Designing a minibinder for a helical face of an ACT domain-containing protein

The chemical problem here is how to cover a largely nonpolar surface that has charges scattered around it. The target, an ACT domain-containing protein from Nitriliruptoria, offers helices bearing leucine, isoleucine, phenylalanine and small residues, with glutamate and arginine among them and a partly acidic strand nearby. All structures and binding effects described here are computed predictions rather than measurements.

Target sequence: MEVMLRCELPDRPGALALLAGAVSHAGGDIQAVDVVETAGGRALDDLVVVVEPAALQGLVDRLRSTEEIQLVHAGPSRGHPGDAIGRFAISLEALLTGAMTPEGAAIALVGGLLRADGVELASPATAPRQGSKVLLLGFDHRLLVARRAYRFTDTERARAAAIVAVCLAARGRGQSASSSE

Starting binder, 68 residues: SDDFIFKDFEKLFKVIERLAPELGVEVLIAILNLFSELFPSYNGHYSYFVQVFKEFFEFFIEEEYDDQ

Folding the sequences together gives this model.
């Protein structure tokens, strides 16, 4: 089975090797590593791991018992980080060529980049409250709402805001083109 | 490996290059800012894409000054 593990570890030589060793020893085969952020001498990494279903709990237990590694989340993989980046590039191209609406692109790009459980546009009157697992971004007079089972980091919020900025800039271009006709 | 990542971004880059006059400066700046937010997570090959987008941005700046 393919799982995604989010781990926090020291941002120093050998820390990732320690994590990789712990995963391998527990029967996990690391397919990909994505560095989500580095701050304050800590790194937050996403690993895509193939492991036998029967060994999954042993893998989780080993990571939780490994000193200096904090397991933030373990769940079903939504694909490799490389595949997610490829889908991101395709969706951004679709936005820029007009094959996807700015609204649809914002949902797809934010959802894919953040591995969100759901992304939707909501009116401010019906939107959920801001929280560590609920990200709200202004989208004109609406809110883009992203939900996930684990906290969004400030880095992830900044990236999502940058995506929305591209989508809104592209929407303004389309509006200008319509007006000039 | 990361080879398929470069193929998808290479295609996207060629589309941006082709569409740049139609996209306009505001969209291109937003794309550059987006990639600047992404690159700490994807060090290495993303430096190439940042440099190419900076060259496009510098091109637009130069044209504005020339039109003054």
């Amino acid at each position: 089975m393919e799982v995604m593990l989010r781990c926090e570890l020291p941002d120093r030589p050998g820390a990732l090797a320690l994590l990789a060793g712990a995963v391998s020893h527990a029967g996990g085969d690391i397919q990909a590593v994505d560095v989500v952020e580095t701050a304050g001498g800590r790194a937050l990494d996403d690993l895509v791991v193939v492991v036998e279903p029967a060994a999954l709990q042993g893998l989780v237990d080993r990571l939780r018992s490994t000193e200096e590694i904090q397991l933030v989340h373990a769940g079903p993989s939504r694909g490799h980080p490389g595949d997610a980046i490829g889908r991101f590039a395709i969706s951004l191209e679709a936005l820029l060529t007009g094959a996807m609406t700015p609204e649809g692109a914002a949902i797809a790009l934010v959802g894919g980049l953040l591995r969100a459980d759901g992304v939707e546009l909501a009116s401010p009157a019906t939107a959920p409250r801001q929280g560590s697992k609920v990200l709200l971004l202004g989208f004109d007079h609406r809110l883009l709402v992203a939900r996930r089972a684990y906290r969004f980091t400030d880095t992830e919020r900044a990236r999502a805001a940058a995506i929305v900025a591209v989508c809104l800039a592209a929407r303004g271009r389309g509006q200008s083109a319509s007006s000039s006709e | 490996s990361d080879d398929f990542i470069f193929k998808d971004f290479e295609k996207l880059f060629k589309v941006i290059e082709r569409l740049a006059p139609e996209l306009g400066v505001e969209v291109l700046i937003a794309i550059l800012n987006l990639f600047s937010e992404l690159f700490p997570s994807y060090n290495g090959h993303y430096s190439y894409f940042v440099q190419v987008f900076k060259e496009f941005f510098e091109f637009f700046i130069e044209e504005e000054y020339d039109d003054q």

The binder initially meets the target through its first two helices. Each mutant is made from, and compared with, the best design so far, which I call the template.

Binder Ile31, in the second helix, rests against target Leu96 and Val166. Ile31 to Met is likely on par with the template. Methionine keeps those partners and also reaches target Leu92, so a flexible nonpolar chain seems acceptable without offering an advantage. The template stays.

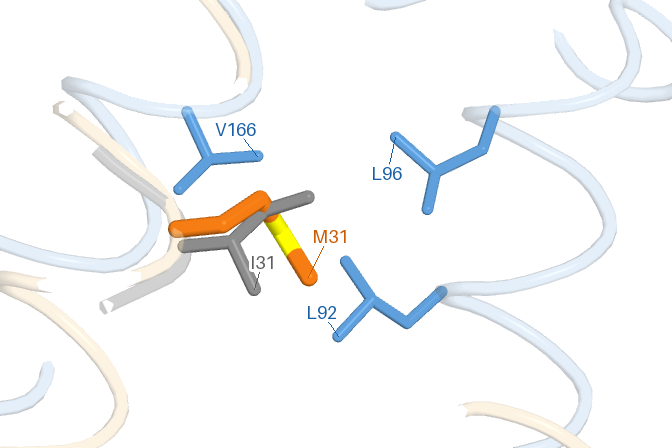
Ile31 to Met beside target Leu92, Leu96 and Val166, with the old side chain gray, the new one orange and target residues blue. In every panel, a dashed line is a polar contact in that particular model; some don't hold up in repeat predictions, and the text doesn't count them.

In the first helix, binder Ile16 also leans on target Leu96. With Ile16 to Met, predicted affinity goes down. Methionine only grazes Leu96, and binder Leu12 loses target Leu92 and Glu93. Looser packing probably outweighs a new salt bridge from binder Arg18 to Glu93, and isoleucine is retained.

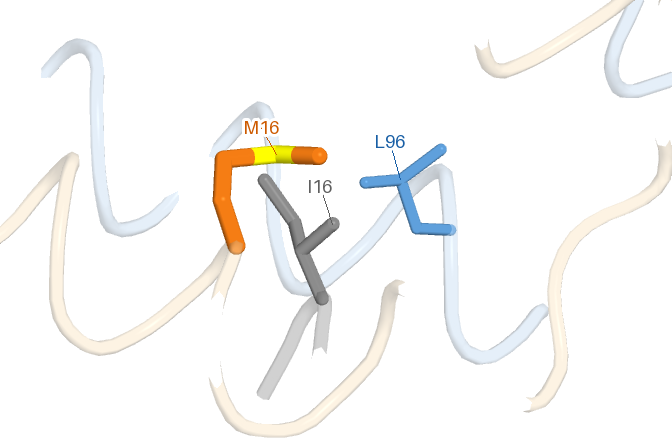
Ile16 to Met next to target Leu96.

Binder Ser41 sits in a loop, making no lasting contact with the target. Swapping in Ser41 to Asn is expected to leave an equally good binder. Asparagine finds no partner either, which probably explains the indifference, and it is not adopted.

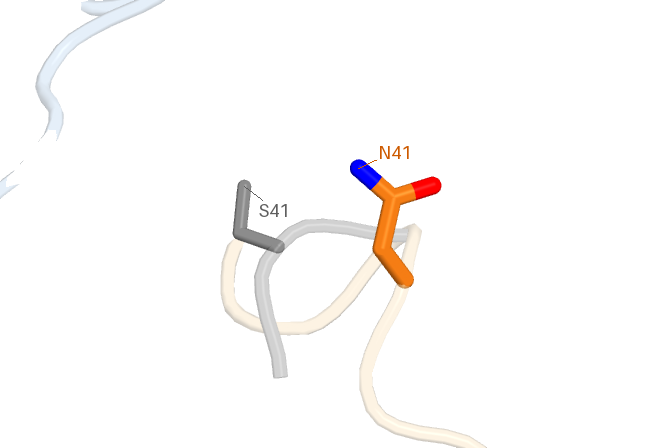
Ser41 to Asn, with the old binder overlaid on the new pose and no target residue near enough to draw.

The next mutant pairs Phe9 to Leu with Leu38 to Trp. Binder Phe9 touches target Ile85 and Phe88, while Leu38 touches target Phe88, Leu113 and Arg159. Per the model, the pair probably lowers affinity a great deal, and no reliable bound arrangement emerges. Leucine may underfill one spot or tryptophan crowd the other, but the effects cannot be separated. Both are dropped.

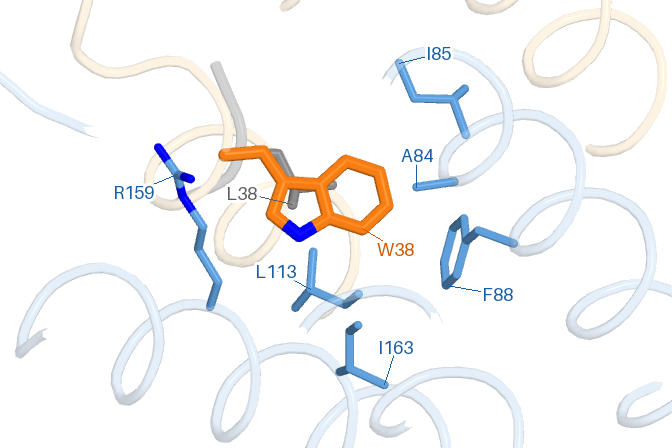
Leu38 to Trp among target Ile85, Phe88, Leu113, Arg159 and Ile163.

Phe4 to Glu comes together with His45 to Lys. Binder Phe4 lies over target Gly82, and His45, in the third helix, has no regular partner. Versus the template, this mutant is predicted to bind far better. Neither new side chain holds onto the target, although binder Asp8, Lys11 and Phe39 gain contacts with target Ile90, Glu93 and Ile85, respectively. The binder may settle more comfortably, but the contacts don't reveal which mutation matters. Both enter the template.

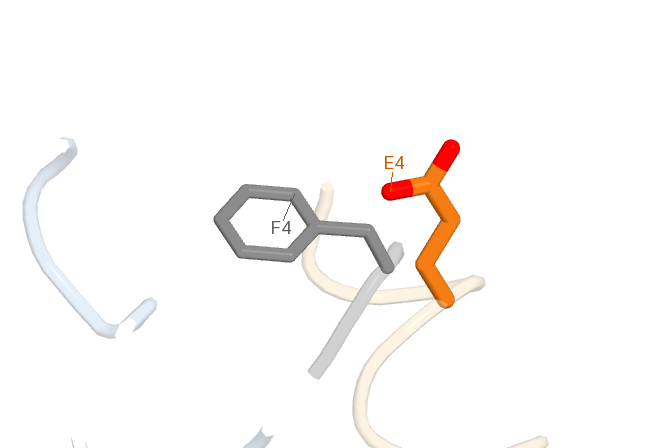
Phe4 to Glu, with the old binder overlaid on the new pose and no target residue within drawing range.

Leu38 to Gln replaces the binder leucine that meets target Phe88, Leu113 and Arg159. Introduced into the template, it produces a large predicted loss in binding. The complex can no longer be placed with confidence. With its present neighbours, a polar amide apparently cannot stand in for the leucine, so the template is unchanged.

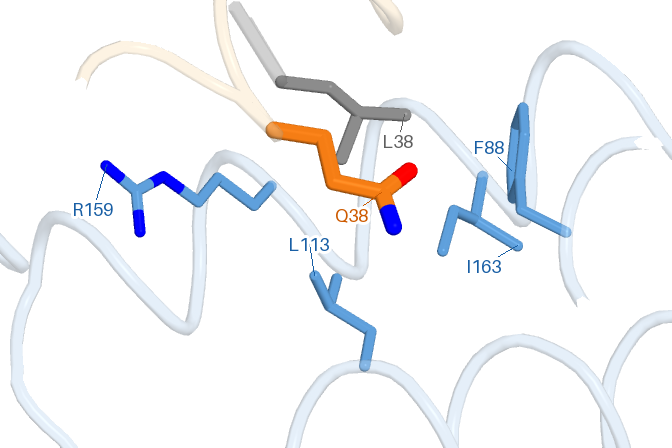
Leu38 to Gln near target Phe88, Leu113, Arg159 and Ile163.

Now take Leu19 to Phe plus Leu34 to Gly. Binder Leu19 contacts target Thr97, and Leu34 nestles among target Phe88, Ala162, Ile163 and Val166. This is likely a far poorer binder than the template, with no dependable docking. Glycine removes a well-surrounded side chain and tends to destabilize helices, making it the natural suspect, though the phenylalanine could contribute. Neither is kept.

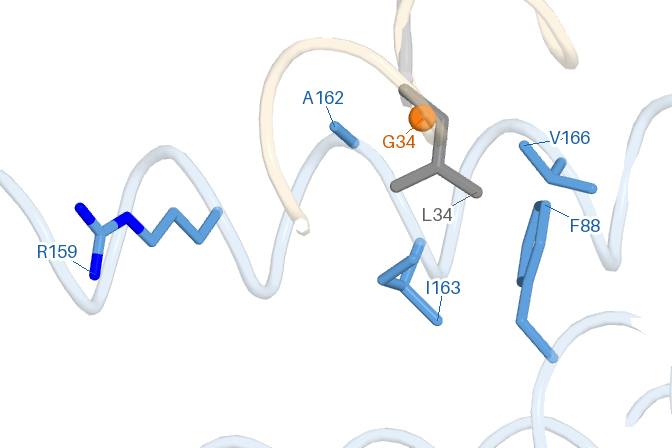
Leu34 to Gly facing target Phe88, Ala162, Ile163 and Val166.

Another mutant combines Ile5 to Val and Leu12 to Arg. In the template, binder Ile5 covers target Gly82, and Leu12 meets target Ala89, Leu92 and Glu93. Computed affinity falls sharply. Valine still covers Gly82. Arginine touches Ala89 and target Ile90 and forms a salt bridge with Glu93, but it gives up Leu92, and binder Lys11 loses its own bridge to Glu93. Sacrificing nonpolar packing merely to exchange bridges may be the cost, although the valine is not cleared. The pair is discarded.

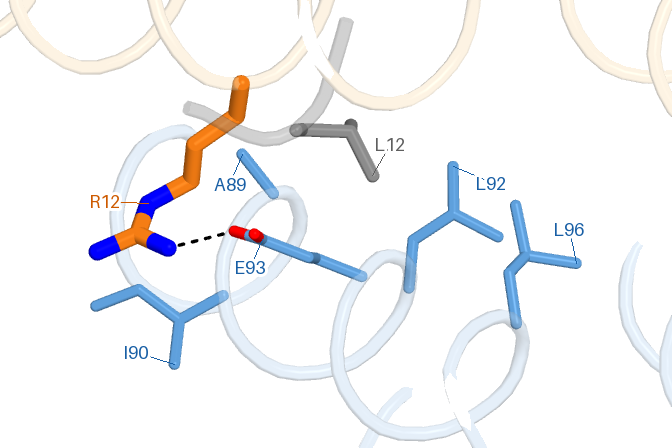
Leu12 to Arg beside target Ala89, Ile90, Leu92 and Glu93.

Ile5 to Glu changes only that binder residue over target Gly82. The swap is expected to leave a weaker binder. Glutamate still touches Gly82, but a glycine offers nothing to balance its charge, and target Asp83 is close by. Isoleucine presumably suits the spot better, and it stays.

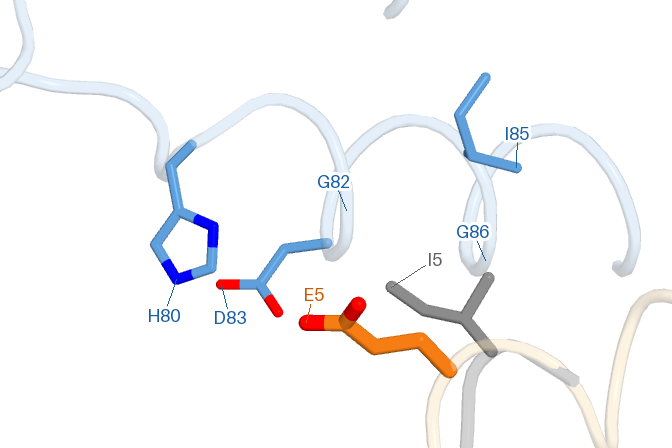
Ile5 to Glu near target His80, Gly82, Asp83 and Ile85.

Val15 to Ile is tried with Glu37 to Asp. Binder Val15 touches target Glu93, while binder Glu37 lies against target Arg159 and shares a backbone hydrogen bond with it. According to the model, the pair probably cuts affinity severely. Isoleucine adds target Thr97, but aspartate hardly reaches Arg159 and the hydrogen bond disappears. That loss is a plausible cause, as is aspartate's poor fit in helices, though neither mutation is tested alone. The template stands.

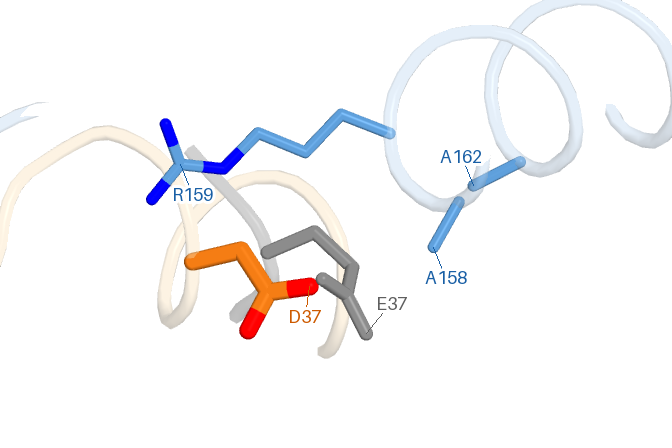
Glu37 to Asp alongside target Ala158, Arg159 and Ala162.

Next are Phe9 to Gly and Ile31 to Val. Binder Phe9 now spans target Ile85, Phe88 and Ala89, and Ile31 bridges target Leu96 and Val166. Versus the template, the mutant is predicted to bind far worse. Glycine loses the ring's contacts, valine keeps only Val166, and the binder shifts position. Stripping nonpolar bulk from both helices probably undermines the fit, and neither change goes forward.

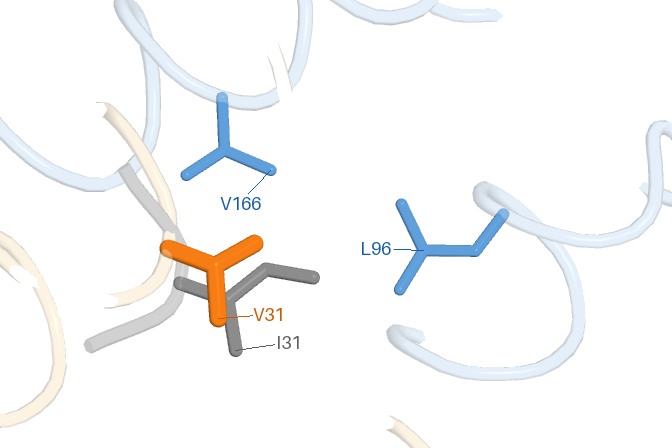
Ile31 to Val near target Leu96 and Val166.

Glu37 to Leu is combined with Leu38 to Gln, altering the binder's Arg159 contact and the neighbouring leucine that touches target Phe88, Leu113 and Arg159. Introduced together, they produce a predicted gain in binding. Leu37 rests on target Ala158 and preserves the backbone hydrogen bond to Arg159. Gln38 keeps only Leu113, while binder Phe39 picks up Phe88 and Val15 gains target Thr97. Since the glutamine alone fared so badly in this same template, Leu37 seems to compensate, perhaps by letting the nonpolar packing rearrange. The pair becomes part of the template.

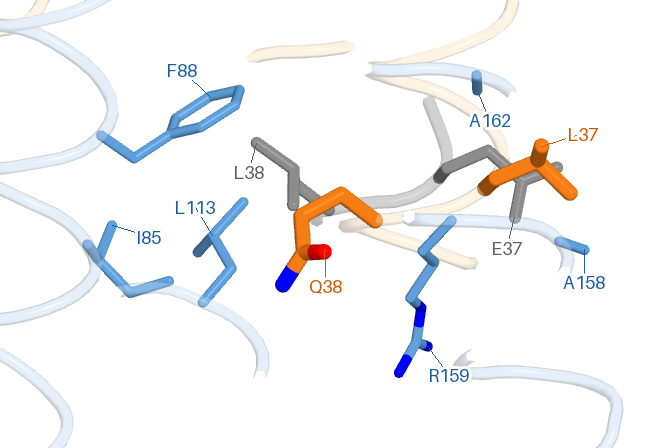
Glu37 to Leu and Leu38 to Gln with target Phe88, Leu113, Ala158 and Arg159.

Asp8 to Leu arrives with Leu37 to Val. Binder Asp8 touches target Ile90, and Leu37 engages target Ala158 and Arg159. The result is likely on par with the template. Leu8 adds target Gly86, and valine trades Ala158 for packing against Arg159 while keeping the hydrogen bond. The changes may be individually neutral or may cancel, and neither is adopted.

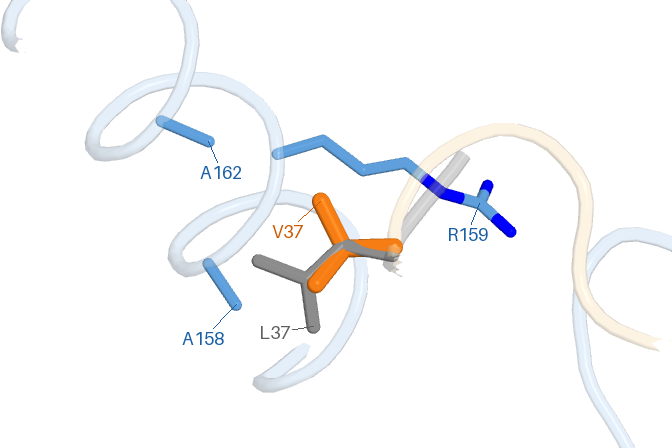
Leu37 to Val beside target Ala158, Arg159 and Ala162.

Ile5 to Glu returns in the updated template, where binder Ile5 still covers target Gly82. Predicted affinity drops steeply. The Gly82 contact survives, again suggesting that a charge is unwelcome there, although the contacts don't explain why the penalty is larger now. Ile5 remains.

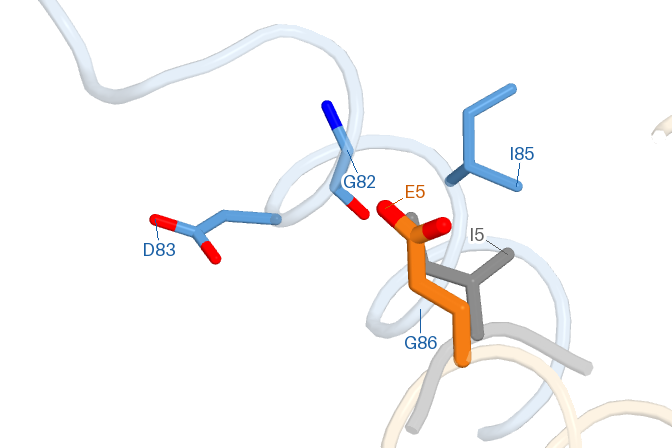
Ile5 to Glu near target Gly82, Asp83, Ile85 and Gly86.

Phe9 to Ile, on its own, replaces the binder ring spanning target Ile85, Phe88 and Ala89. Swapping it in should, by prediction, leave a much weaker binder. Isoleucine reaches only Ile85. Being nonpolar is apparently not enough, and the ring's length and flat face probably matter, consistent with the earlier leucine and glycine mutants. Phenylalanine stays.

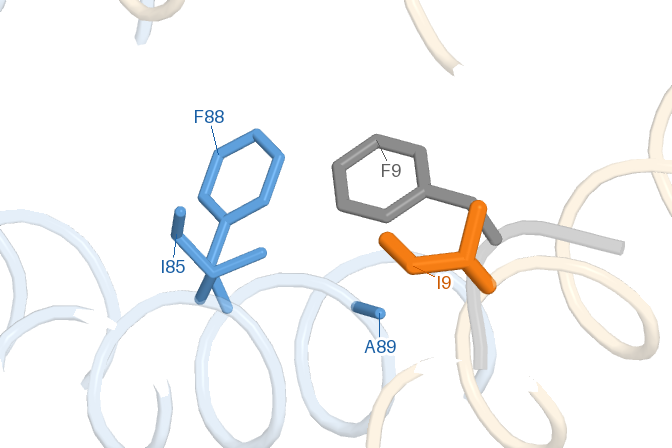
Phe9 to Ile facing target Ile85, Phe88 and Ala89.

Ser41 to Asn is also revisited, with the binder serine still lacking a stable partner. Per the model, it probably does not alter affinity. Asparagine again stays clear of the target, and the template keeps serine.

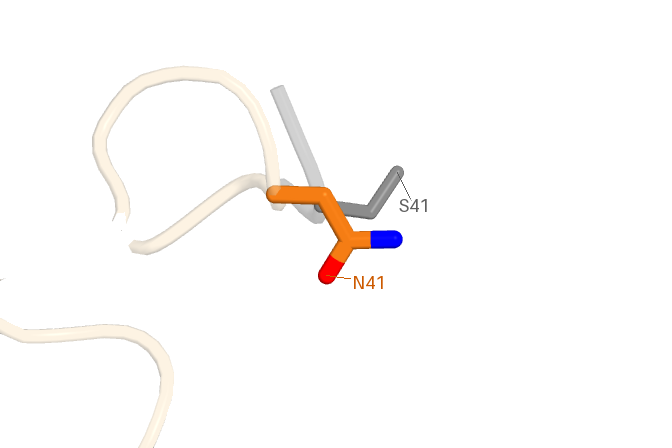
Ser41 to Asn, with no target residue close enough to show.

In the same binder loop, Asn43 just brushes Asp34 and Val35 on the target's strand. Versus the template, Asn43 to Arg is predicted to bind better. Arginine forms a salt bridge with Asp34, hydrogen bonds to the Val35 backbone and lies against target Arg159, which also gains a hydrogen bond from binder Tyr42. These polar links appear to outweigh having two positive charges close together. Arg43 joins the template.

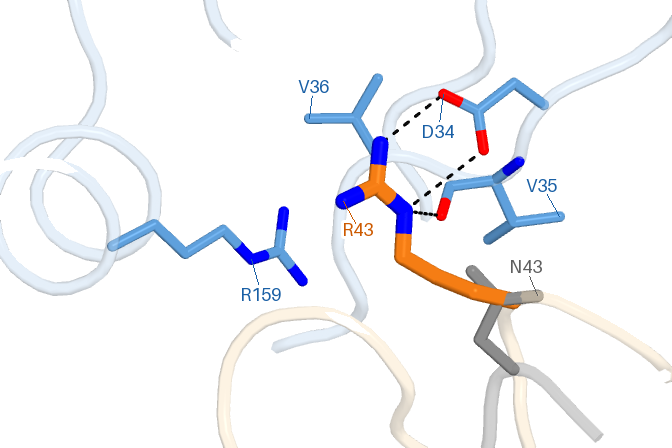
Asn43 to Arg with target Asp34, Val35, Val36 and Arg159.

Asp8 to Trp enlarges the binder residue touching target Ile90. Introduced into the template, it produces a predicted loss in binding. Tryptophan contacts both Ile90 and target Gly86, but binder Val15 loses target Thr97 and Arg43 no longer rests on target Arg159. The bulky ring may nudge the binder out of place, and it is not kept.

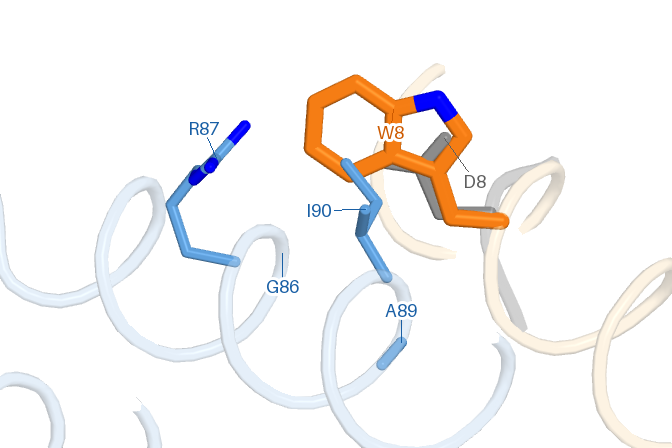
Asp8 to Trp beside target Gly86, Arg87, Ala89 and Ile90.

The best design overall therefore carries Phe4 to Glu, Glu37 to Leu, Leu38 to Gln, Asn43 to Arg and His45 to Lys. It has a confidently modelled interface and is predicted to bind far better than the starting binder.

Final sequence: SDDEIFKDFEKLFKVIERLAPELGVEVLIAILNLFSLQFPSYRGKYSYFVQVFKEFFEFFIEEEYDDQ

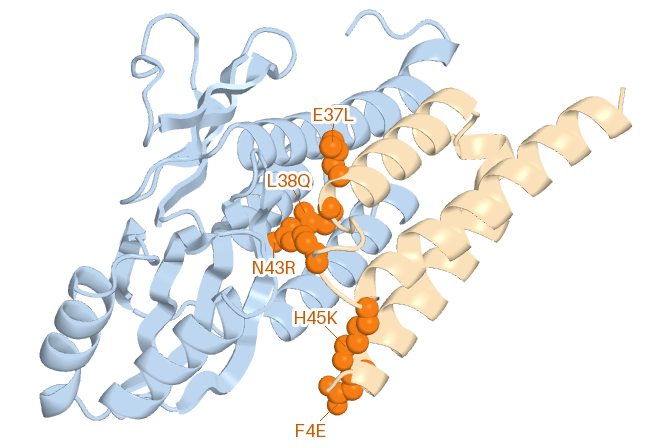
The whole final complex, with the target pale blue, the binder pale orange and side chains that differ from the start as orange spheres.

For this target, the predictions favor a nonpolar core with polar links at its edge. On the binder's first helix, that means Ile5 over target Gly82, an aromatic ring at position 9 across target Ile85, Phe88 and Ala89, and Ile16 against target Leu96. Binder Leu12 and Leu34 look worth preserving too, though they were changed only in double mutants. Binder position 31 accepts isoleucine or methionine against target Leu96 and Val166.

Binder positions 37 and 38 are best chosen together: Gln38 is favored only with a nonpolar neighbour at 37, in designs that keep the backbone hydrogen bond to target Arg159. In the binder's loop, the predictions favor Arg43 reaching target Asp34, while position 41 takes serine or asparagine equally. They favor keeping Glu4 and Lys45 as a pair, for reasons that remain unclear. They argue against an acid at binder position 5, tryptophan at 8, smaller side chains at 9, and giving up core packing to gain a salt bridge.